Minibinder variants against a cystatin domain-containing protein from Hymenolepididae

Target sequence: MMPMCGGLTSPSRPTDDDLRILMPVVEKYLEEQCGQKPSSIKIVEVSRQIVAGVNYFAKVEHGGNVWHIRVHEQLPCYGGLVSVHSHKVAQPGDALDYF

Starting binder sequence: GMLEEYEEVKRMSRREILRLMREAVEESGPEYAAAYFWRILRHMSLSFLRELRRDFREEFRRERRPALRLFARLMKAVFAAAIRAAEERERAAQ

Modelled complex:
Amino acid sequence: MMPMCGGLTSPSRPTDDDLRILMPVVEKYLEEQCGQKPSSIKIVEVSRQIVAGVNYFAKVEHGGNVWHIRVHEQLPCYGGLVSVHSHKVAQPGDALDYF
Amino acid sequence: GMLEEYEEVKRMSRREILRLMREAVEESGPEYAAAYFWRILRHMSLSFLRELRRDFREEFRRERRPALRLFARLMKAVFAAAIRAAEERERAAQ
Repeated sequence: MMPMCGGLTSPSRPTDDDLRILMPVVEKYLEEQCGQKPSSIKIVEVSRQIVAGVNYFAKVEHGGNVWHIRVHEQLPCYGGLVSVHSHKVAQPGDALDYF
Repeated sequence: GMLEEYEEVKRMSRREILRLMREAVEESGPEYAAAYFWRILRHMSLSFLRELRRDFREEFRRERRPALRLFARLMKAVFAAAIRAAEERERAAQ
């Protein structure tokens, strides 16, 4: 039951909880980065890293592109803010990994 | 993964959960443990959360070890947030 500190979980399909947390910030981020709303957005996979909060590493398909997007969720005691840290452009077969 | 751990913790008694909390602090530190339980507790029922918080306060009220004292401070915010989320879910289900 004791997950390893700082360990990145195996990629899995997003849970409903993941989608509620990630979709709003991913959607806004993609619009900002691309200059317009993408024609389609699908969070395909998520890996999580428990730190002093949660880092999410999401494989996101949007408009024929694949990006890996890193999102941080703060613990409640630190404000609970959810924000995009960074992204990288990827290919469909690229594994989610730490960046 | 995290979903499997949630299902496992959901079946545990409050005493077992408190023991697991101490183990998590010892193995991985107070901030990791608080984040781990935040991901789990925010899905639990209001009544369970209130009972667990009560037991948690009693278990940790005399704790002197710095890591566990920090954990207790972090968990105060975690319980507050989880209880608010549970209250919101119950209102939405009306």

Every structure and binding effect described here is a computational prediction, not a measurement.

Trial 1. Problem: Is predicted binding tighter or looser with valine in place of the binder's Tyr32, in helix 3? Solution: Tighter, and this variant becomes the incumbent, the best design so far. The starting binder cannot be placed reliably on the target, whereas this one settles with Val32 against target Val51. A compact hydrophobic side chain probably fits there better than a bulky ring.

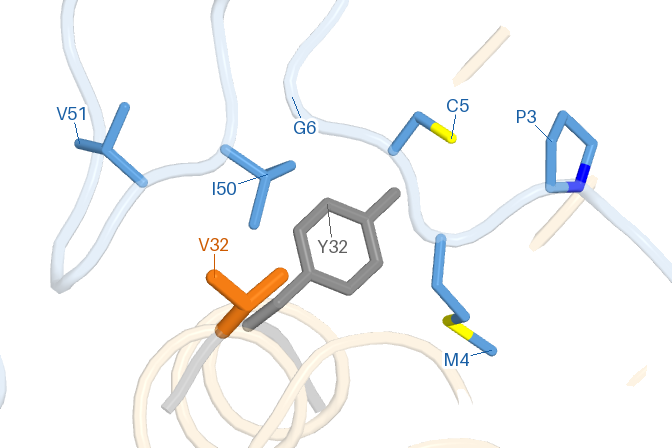
Valine (orange) in place of Tyr32 (gray), with target residues including Met4, Ile50 and Val51 in blue. In every panel, a dashed line is a polar contact in that particular model; only those that persist from model to model count as bonds in the text.

Trial 2. Problem: Do methionine in place of loop residue Glu5 and phenylalanine in place of Val78, in helix 5, make a better or a worse binder? Solution: A far worse one, by prediction. Binder Glu5 had no stable partner, while Val78 rested on target Pro76; now the binding mode is uncertain. Crowding by the ring is plausible, but neither substitution is tested alone.

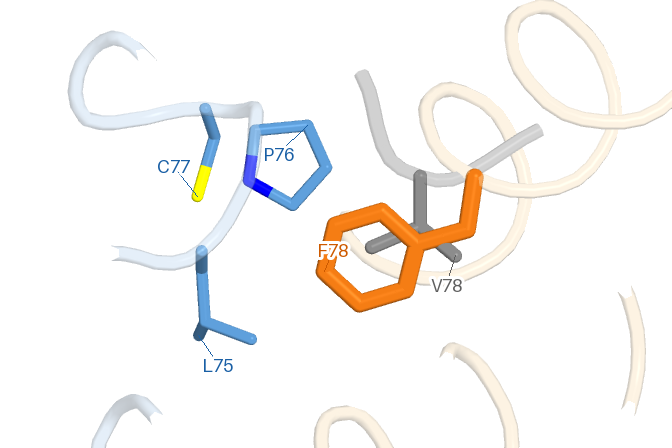
Phenylalanine in place of Val78, with target Leu75, Pro76 and Cys77.

Trial 3. Problem: True or false: a binder with aspartate in place of Glu5 is predicted to bind less tightly than the incumbent. Solution: False; computed binding is roughly equal, and the incumbent stays. Neither acidic side chain engages the target consistently, so shortening this loop residue seems to cost little.

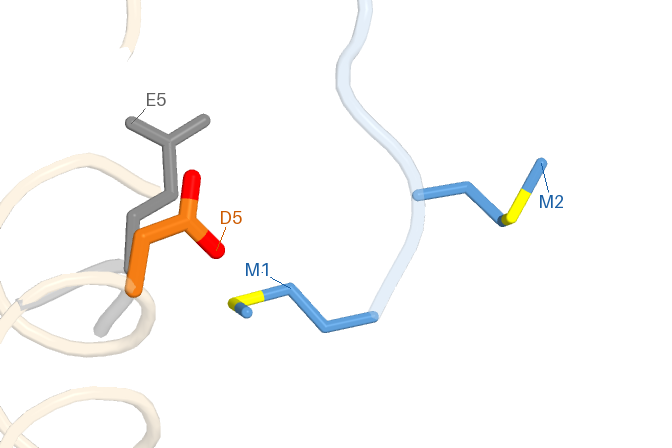
Aspartate in place of Glu5, with target Met1 and Met2.

Trial 4. Problem: Would methionine in place of the binder's Leu74, in helix 5, be worth keeping? Solution: Not especially; predicted binding barely changes, so leucine remains. Both side chains lie against target Cys77 and Tyr78, which apparently accept either of these similarly sized hydrophobic partners.

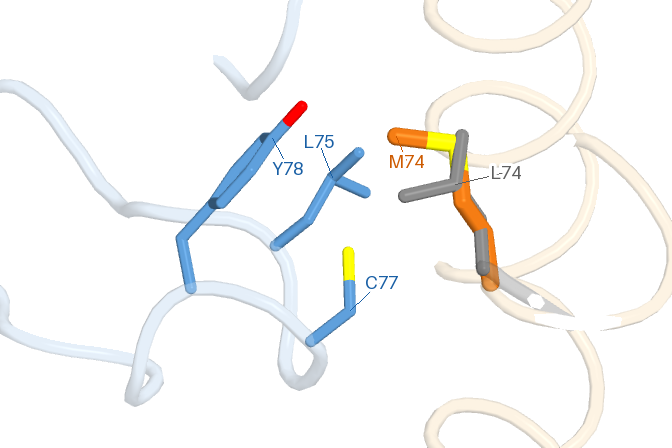
Methionine in place of Leu74, with target Leu75, Cys77 and Tyr78.

Trial 5. Problem: Would the binder hold more weakly or more strongly with isoleucine in place of Glu27, in helix 2, and glycine in place of Arg42, in helix 3? Solution: Far more weakly, the prediction says, with no dependable placement. Glu27 only grazed target Met4, but Arg42 formed salt bridges with target Asp17 and Glu73 and a hydrogen bond with target Tyr56. Glycine offers none of these and can destabilize a helix, making it the likelier cause, though it is not isolated.

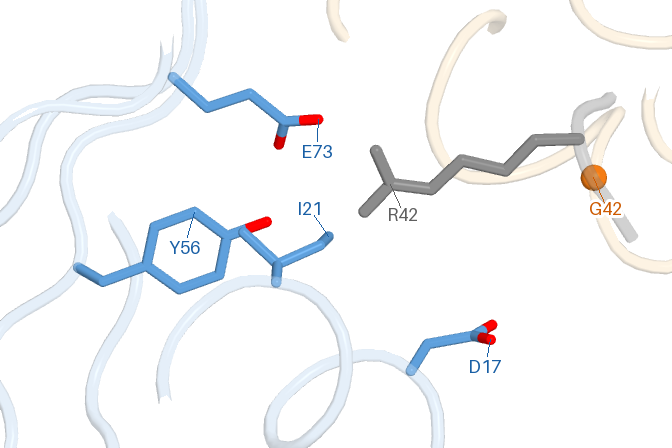
Glycine in place of Arg42, with target Asp17, Ile21, Tyr56 and Glu73.

Trial 6. Problem: Tighter or looser binding with aspartate in place of the binder's Glu31, in helix 3? Solution: Looser, as modelled. Glu31 touched target Ala52 and Tyr78 and hydrogen-bonded to that tyrosine; the variant has no well-defined position on the target. Aspartate keeps the charge but is one carbon shorter, suggesting that reach matters.

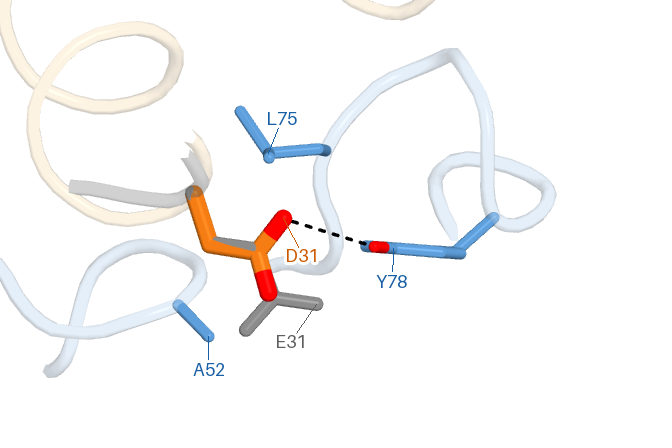
Aspartate in place of Glu31, with target Ala52, Leu75 and Tyr78.

Trial 7. Problem: Does tyrosine in place of Trp38, in helix 3, make a better or a worse binder? Solution: Neither; it is predicted to be comparable, and tryptophan stays. Trp38 hydrogen-bonds to target Glu73 and covers target Leu75 and Pro76. Tyrosine keeps only the proline contact, so an aromatic ring there may supply most of what is needed.

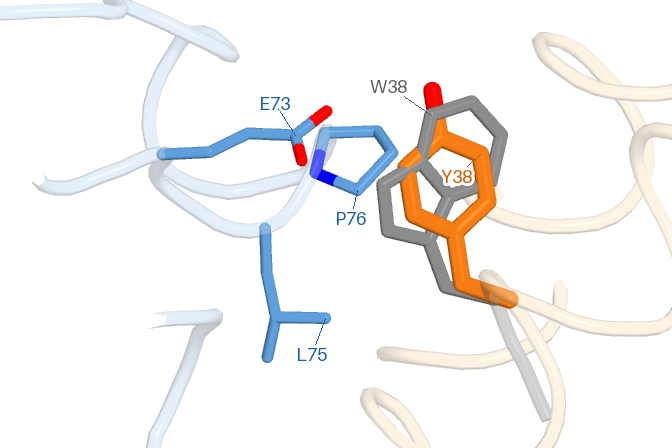
Tyrosine in place of Trp38, with target Glu73, Leu75 and Pro76.

Trial 8. Problem: True or false: serine in place of the binder's Glu27 loosens predicted binding. Solution: False; it is about level, and the incumbent stands. Glutamate brushes target Met4 and serine brushes target Met2, consistent with a peripheral position in helix 2. Binder His43 also loses its hydrogen bond to target Asp17, without evident cost.

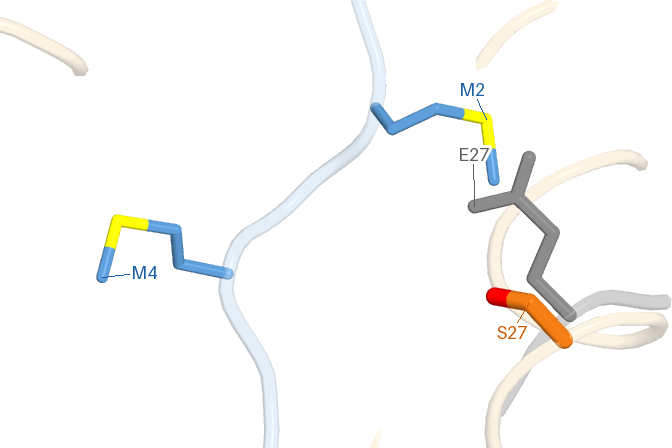
Serine in place of Glu27, with target Met2 and Met4.

Trial 9. Problem: Is phenylalanine in place of the binder's Ala35, in helix 3, worth adopting? Solution: No, predicted binding declines sharply. Alanine nestles against target Gly53 and Leu75, while the variant finds no convincing fit. A space suited to a methyl group probably cannot take a ring without pushing the helix away.

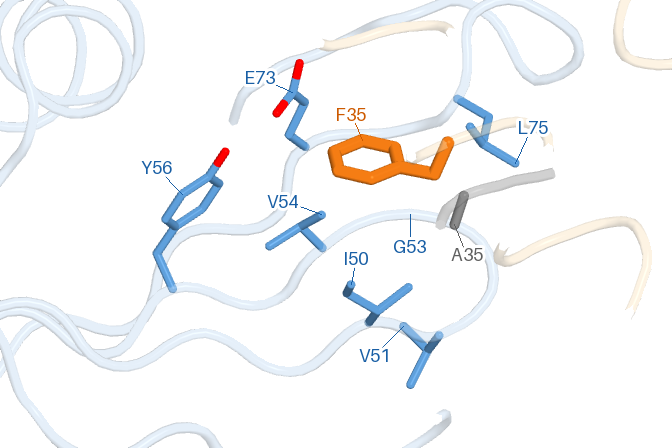
Phenylalanine in place of Ala35, with target residues including Gly53, Val54 and Leu75.

Trial 10. Problem: Would binding be weaker or stronger with aspartate in place of the binder's Trp38? Solution: Much weaker, by prediction. Tryptophan's contacts with target Glu73, Leu75 and Pro76 give way to an uncertain binding mode. Unlike the tolerated tyrosine, aspartate offers little nonpolar surface, and its charge may repel target Glu73.

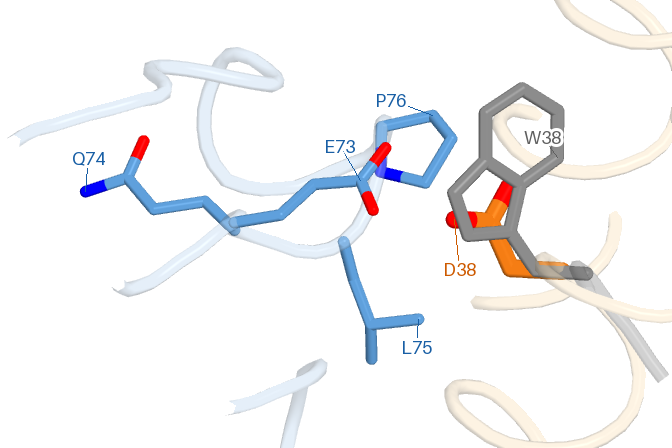
Aspartate in place of Trp38, overlaid on the earlier design's pose, with target Glu73, Leu75 and Pro76.

Trial 11. Problem: Tighter or looser with glutamine in place of the binder's His43, in helix 3? Solution: Tighter, as computed, giving a new incumbent. Glutamine still touches target Asp17 but lacks histidine's hydrogen bond to it. Elsewhere, binder Met2 meets target Arg48 and binder Arg42 meets target Ile21, while binder Arg39 leaves target Ile50. The local contact does not explain the gain, though these wider shifts might.

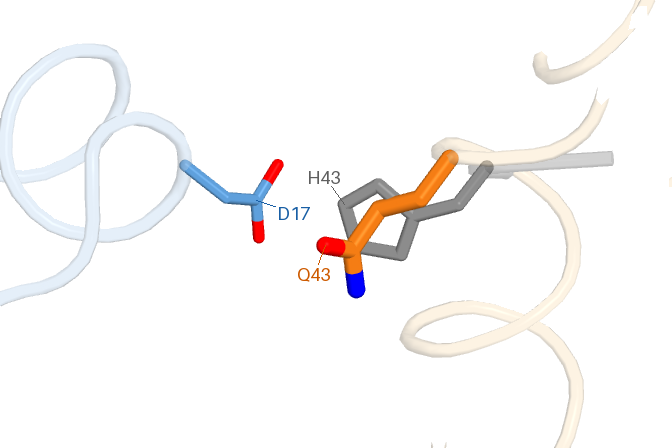
Glutamine in place of His43, with target Asp17.

Trial 12. Problem: Is the binder better or worse with arginine in place of Glu27, in helix 2, and leucine in place of Ala77, in helix 5? Solution: Worse, by prediction. Glu27 rests on target Met2 in the incumbent, but arginine hardly reaches it. Ala77 meets target Pro76 and Cys77, leucine only the latter. Binder Glu31 and Ala34 also lose their packing against target Tyr78 and Leu75, respectively. Leucine's bulk may wedge the surfaces apart, but either substitution could be responsible.

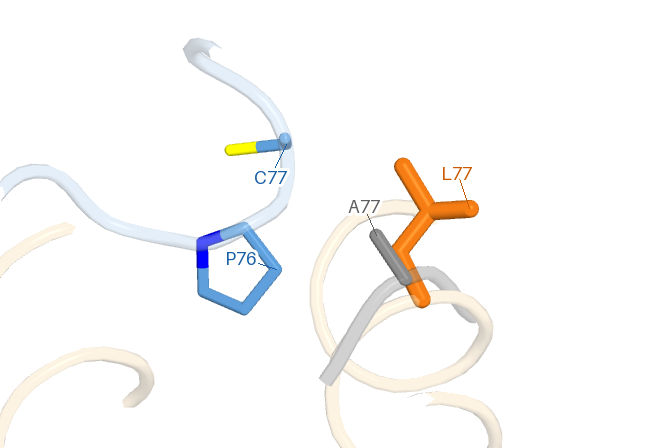
Leucine in place of Ala77, with target Pro76 and Cys77.

Trial 13. Problem: True or false: glutamate in place of the binder's loop residue Met2 weakens predicted binding. Solution: False; it is roughly equal, so methionine is retained. Both residues touch target Arg48, and glutamate adds a salt bridge to it and a contact with target Thr9. The cost of shedding water from the charged groups may cancel the benefit.

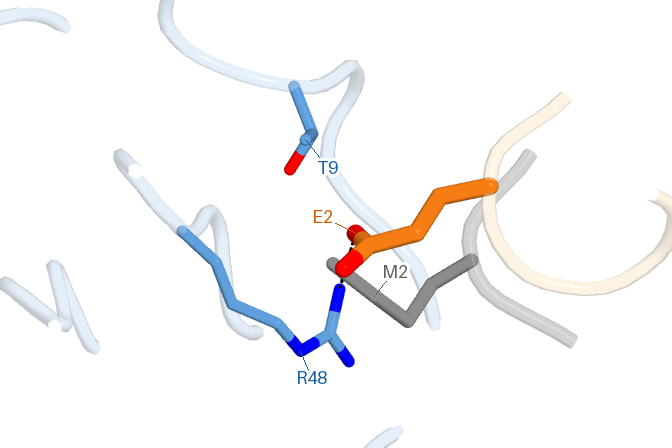
Glutamate in place of binder Met2, with target Thr9 and Arg48.

Trial 14. Problem: Would isoleucine in place of the binder's Glu5 be worth keeping? Solution: Not especially; modelled binding hardly moves, and it is not kept. Glutamate skims target Met1, isoleucine finds no lasting partner, and binder Met2 parts from target Arg48. This loop position again appears tolerant.

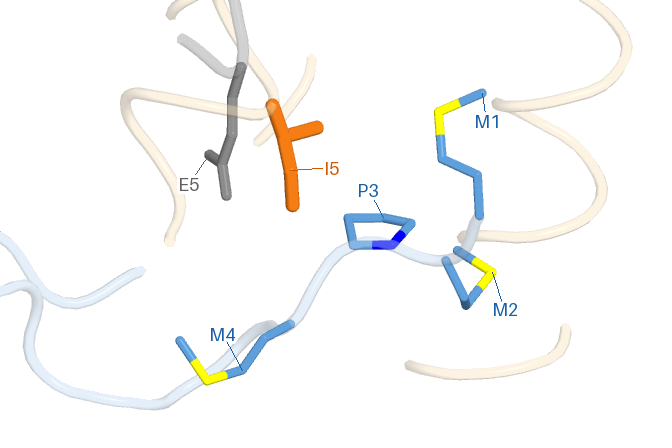
Isoleucine in place of Glu5, with target Met1 through Met4.

Trial 15. Problem: Would binding be weaker or stronger with valine in place of the binder's Arg39, in helix 3? Solution: Stronger, as predicted, and valine is carried forward. Arginine lay against target Val54 but near the likewise positive target Arg48; valine only grazes target Ile50 and Val54. Binder Arg42 also moves away from target Arg20 and Ile21, and binder Met2 from target Arg48. Relief of charge repulsion plausibly outweighs the lost packing.

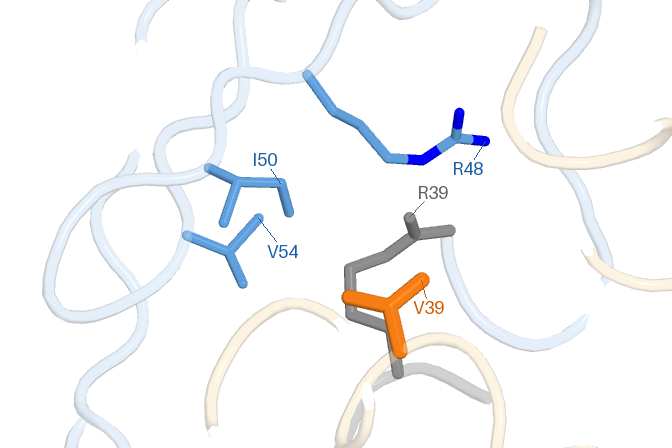
Valine in place of Arg39, with target Arg48, Ile50 and Val54.

Trial 16. Problem: Tighter or looser with proline in place of Glu4, in the binder's opening loop, and alanine in place of Glu23, in helix 2? Solution: Tighter, by prediction, and both join the incumbent. Glu4 had no regular partner, whereas proline meets target Met1; alanine gives up Glu23's faint touch on that residue. Binder Met2 gains target Met1, Met2 and Pro3, although binder Val32 and Trp38 lose target Cys5 and Leu75, respectively. Proline may steady the loop, but the two effects cannot be separated.

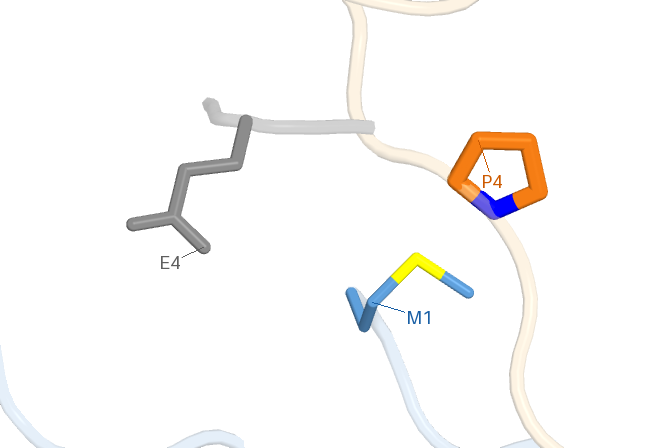
Proline in place of Glu4, with target Met1 and the old binder overlaid on the new pose.

Trial 17. Problem: Do methionine in place of loop residue Leu3 and tryptophan in place of Tyr6, in helix 1, make a better or a worse binder? Solution: A better one, as computed, and both are kept. Like leucine, Met3 shares a backbone hydrogen bond with target Met2 and leans on target Met4. Tyr6 had no persistent contact, but the larger tryptophan spans target Met2, Arg48 and Ile50, perhaps burying more nonpolar surface. Binder Pro4 loses target Met1, and binder Glu5 loses target Met2 and a salt bridge to target Arg48. This trial alone cannot divide the credit.

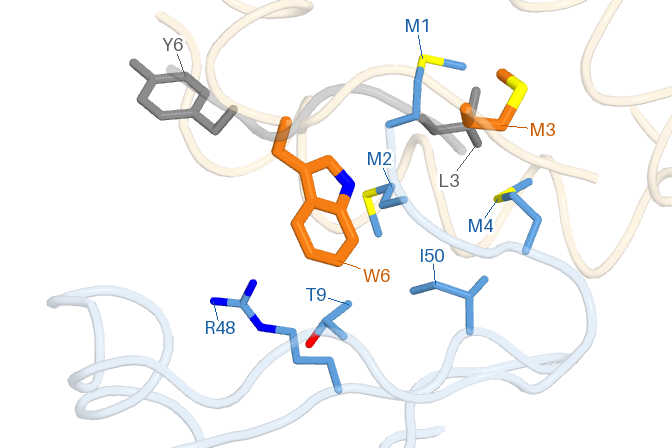
Methionine in place of Leu3 and tryptophan in place of Tyr6, with target residues including Met2, Met4, Arg48 and Ile50.

Trial 18. Problem: True or false: leucine in place of the binder's Met3 loosens predicted binding. Solution: True, so methionine stays. With Trp6 unchanged, this reversal shows that Met3 itself contributes. Both residues make the backbone hydrogen bond to target Met2 and touch target Met4, so the contacts do not explain the preference.

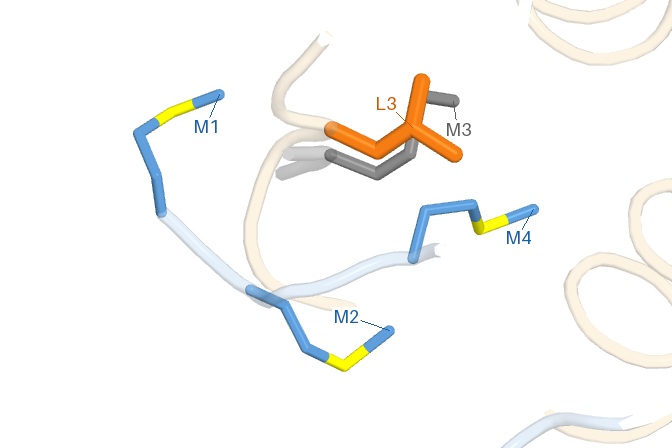
Leucine in place of Met3, with target Met1, Met2 and Met4.

Trial 19. Problem: Are tyrosine in place of Ser28, in the binder's helix 2, and tyrosine in place of Val32, in helix 3, worth adopting? Solution: No, predicted binding falls steeply. Ser28 touched target Met4, and Val32 target Met4 and Val51. Both tyrosines instead meet target Cys5, with Tyr32 also reaching target Ile50. Target Met4 loses its backbone hydrogen bond with binder Gly1 and its packing with binder Met3, and binder Tyr36 leaves target Met2. The rings probably displace the target's N-terminal segment. Their separate shares are unknown, though trial 1 also favors valine at position 32.

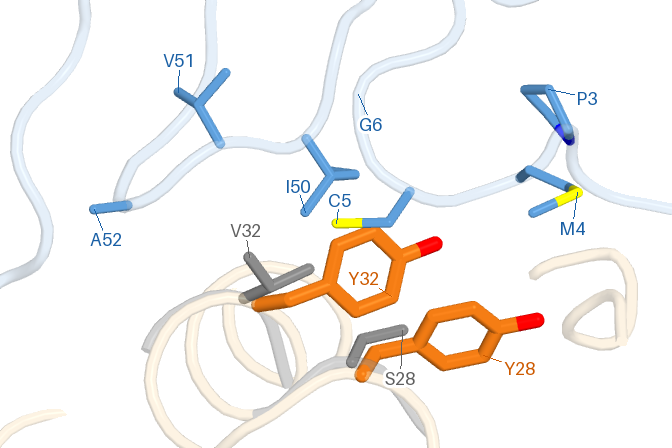
Tyrosine in place of both Ser28 and Val32, with target residues including Met4, Cys5, Ile50 and Val51.

The best design overall is the incumbent from trial 17. It carries Met3, Pro4, Trp6, Ala23, Val32, Val39 and Gln43, has a confidently modelled interface, and is predicted to bind far better than the start.

Final binder sequence: GMMPEWEEVKRMSRREILRLMRAAVEESGPEVAAAYFWVILRQMSLSFLRELRRDFREEFRRERRPALRLFARLMKAVFAAAIRAAEERERAAQ

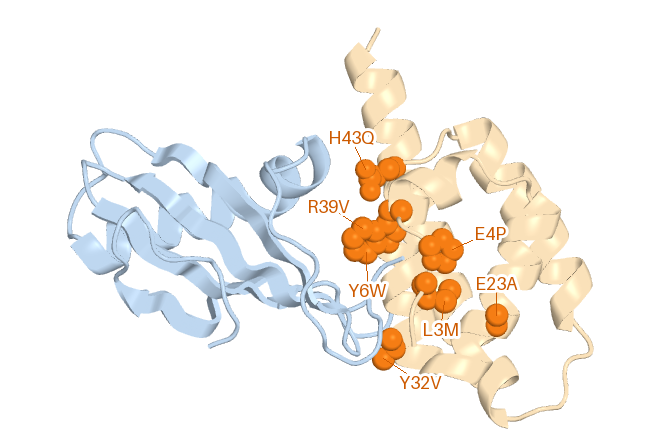
The final complex, with the target pale blue, the binder pale orange and side chains that differ from the start as orange spheres.

The predictions favor a binder anchored by helix 3: a long acidic Glu31 to reach target Tyr78, a compact Val32 against target Met4 and Val51, a small Ala35 over target Gly53 and Leu75, an aromatic residue at position 38 beside target Pro76, and a positive Arg42 bridging target Asp17 and Glu73. They also prefer uncharged valine to arginine at binder position 39, and glutamine to histidine at 43.

On one flank, they favor binder Gly1 and Met3 pairing backbone to backbone with the target's methionine-rich N-terminus, with binder Trp6 covering target Met2, Arg48 and Ile50. On the other, they favor modest hydrophobic side chains in helix 5, namely leucine or methionine at 74, Ala77, Val78 and Ala81, around the target's loop from Pro76 to Tyr78. They argue against bulky rings at binder positions 32 and 35 and aspartate at 31 or 38. Added bulk at 28, 77 or 78 and glycine at 42 also look unfavorable, though that evidence comes only from paired substitutions.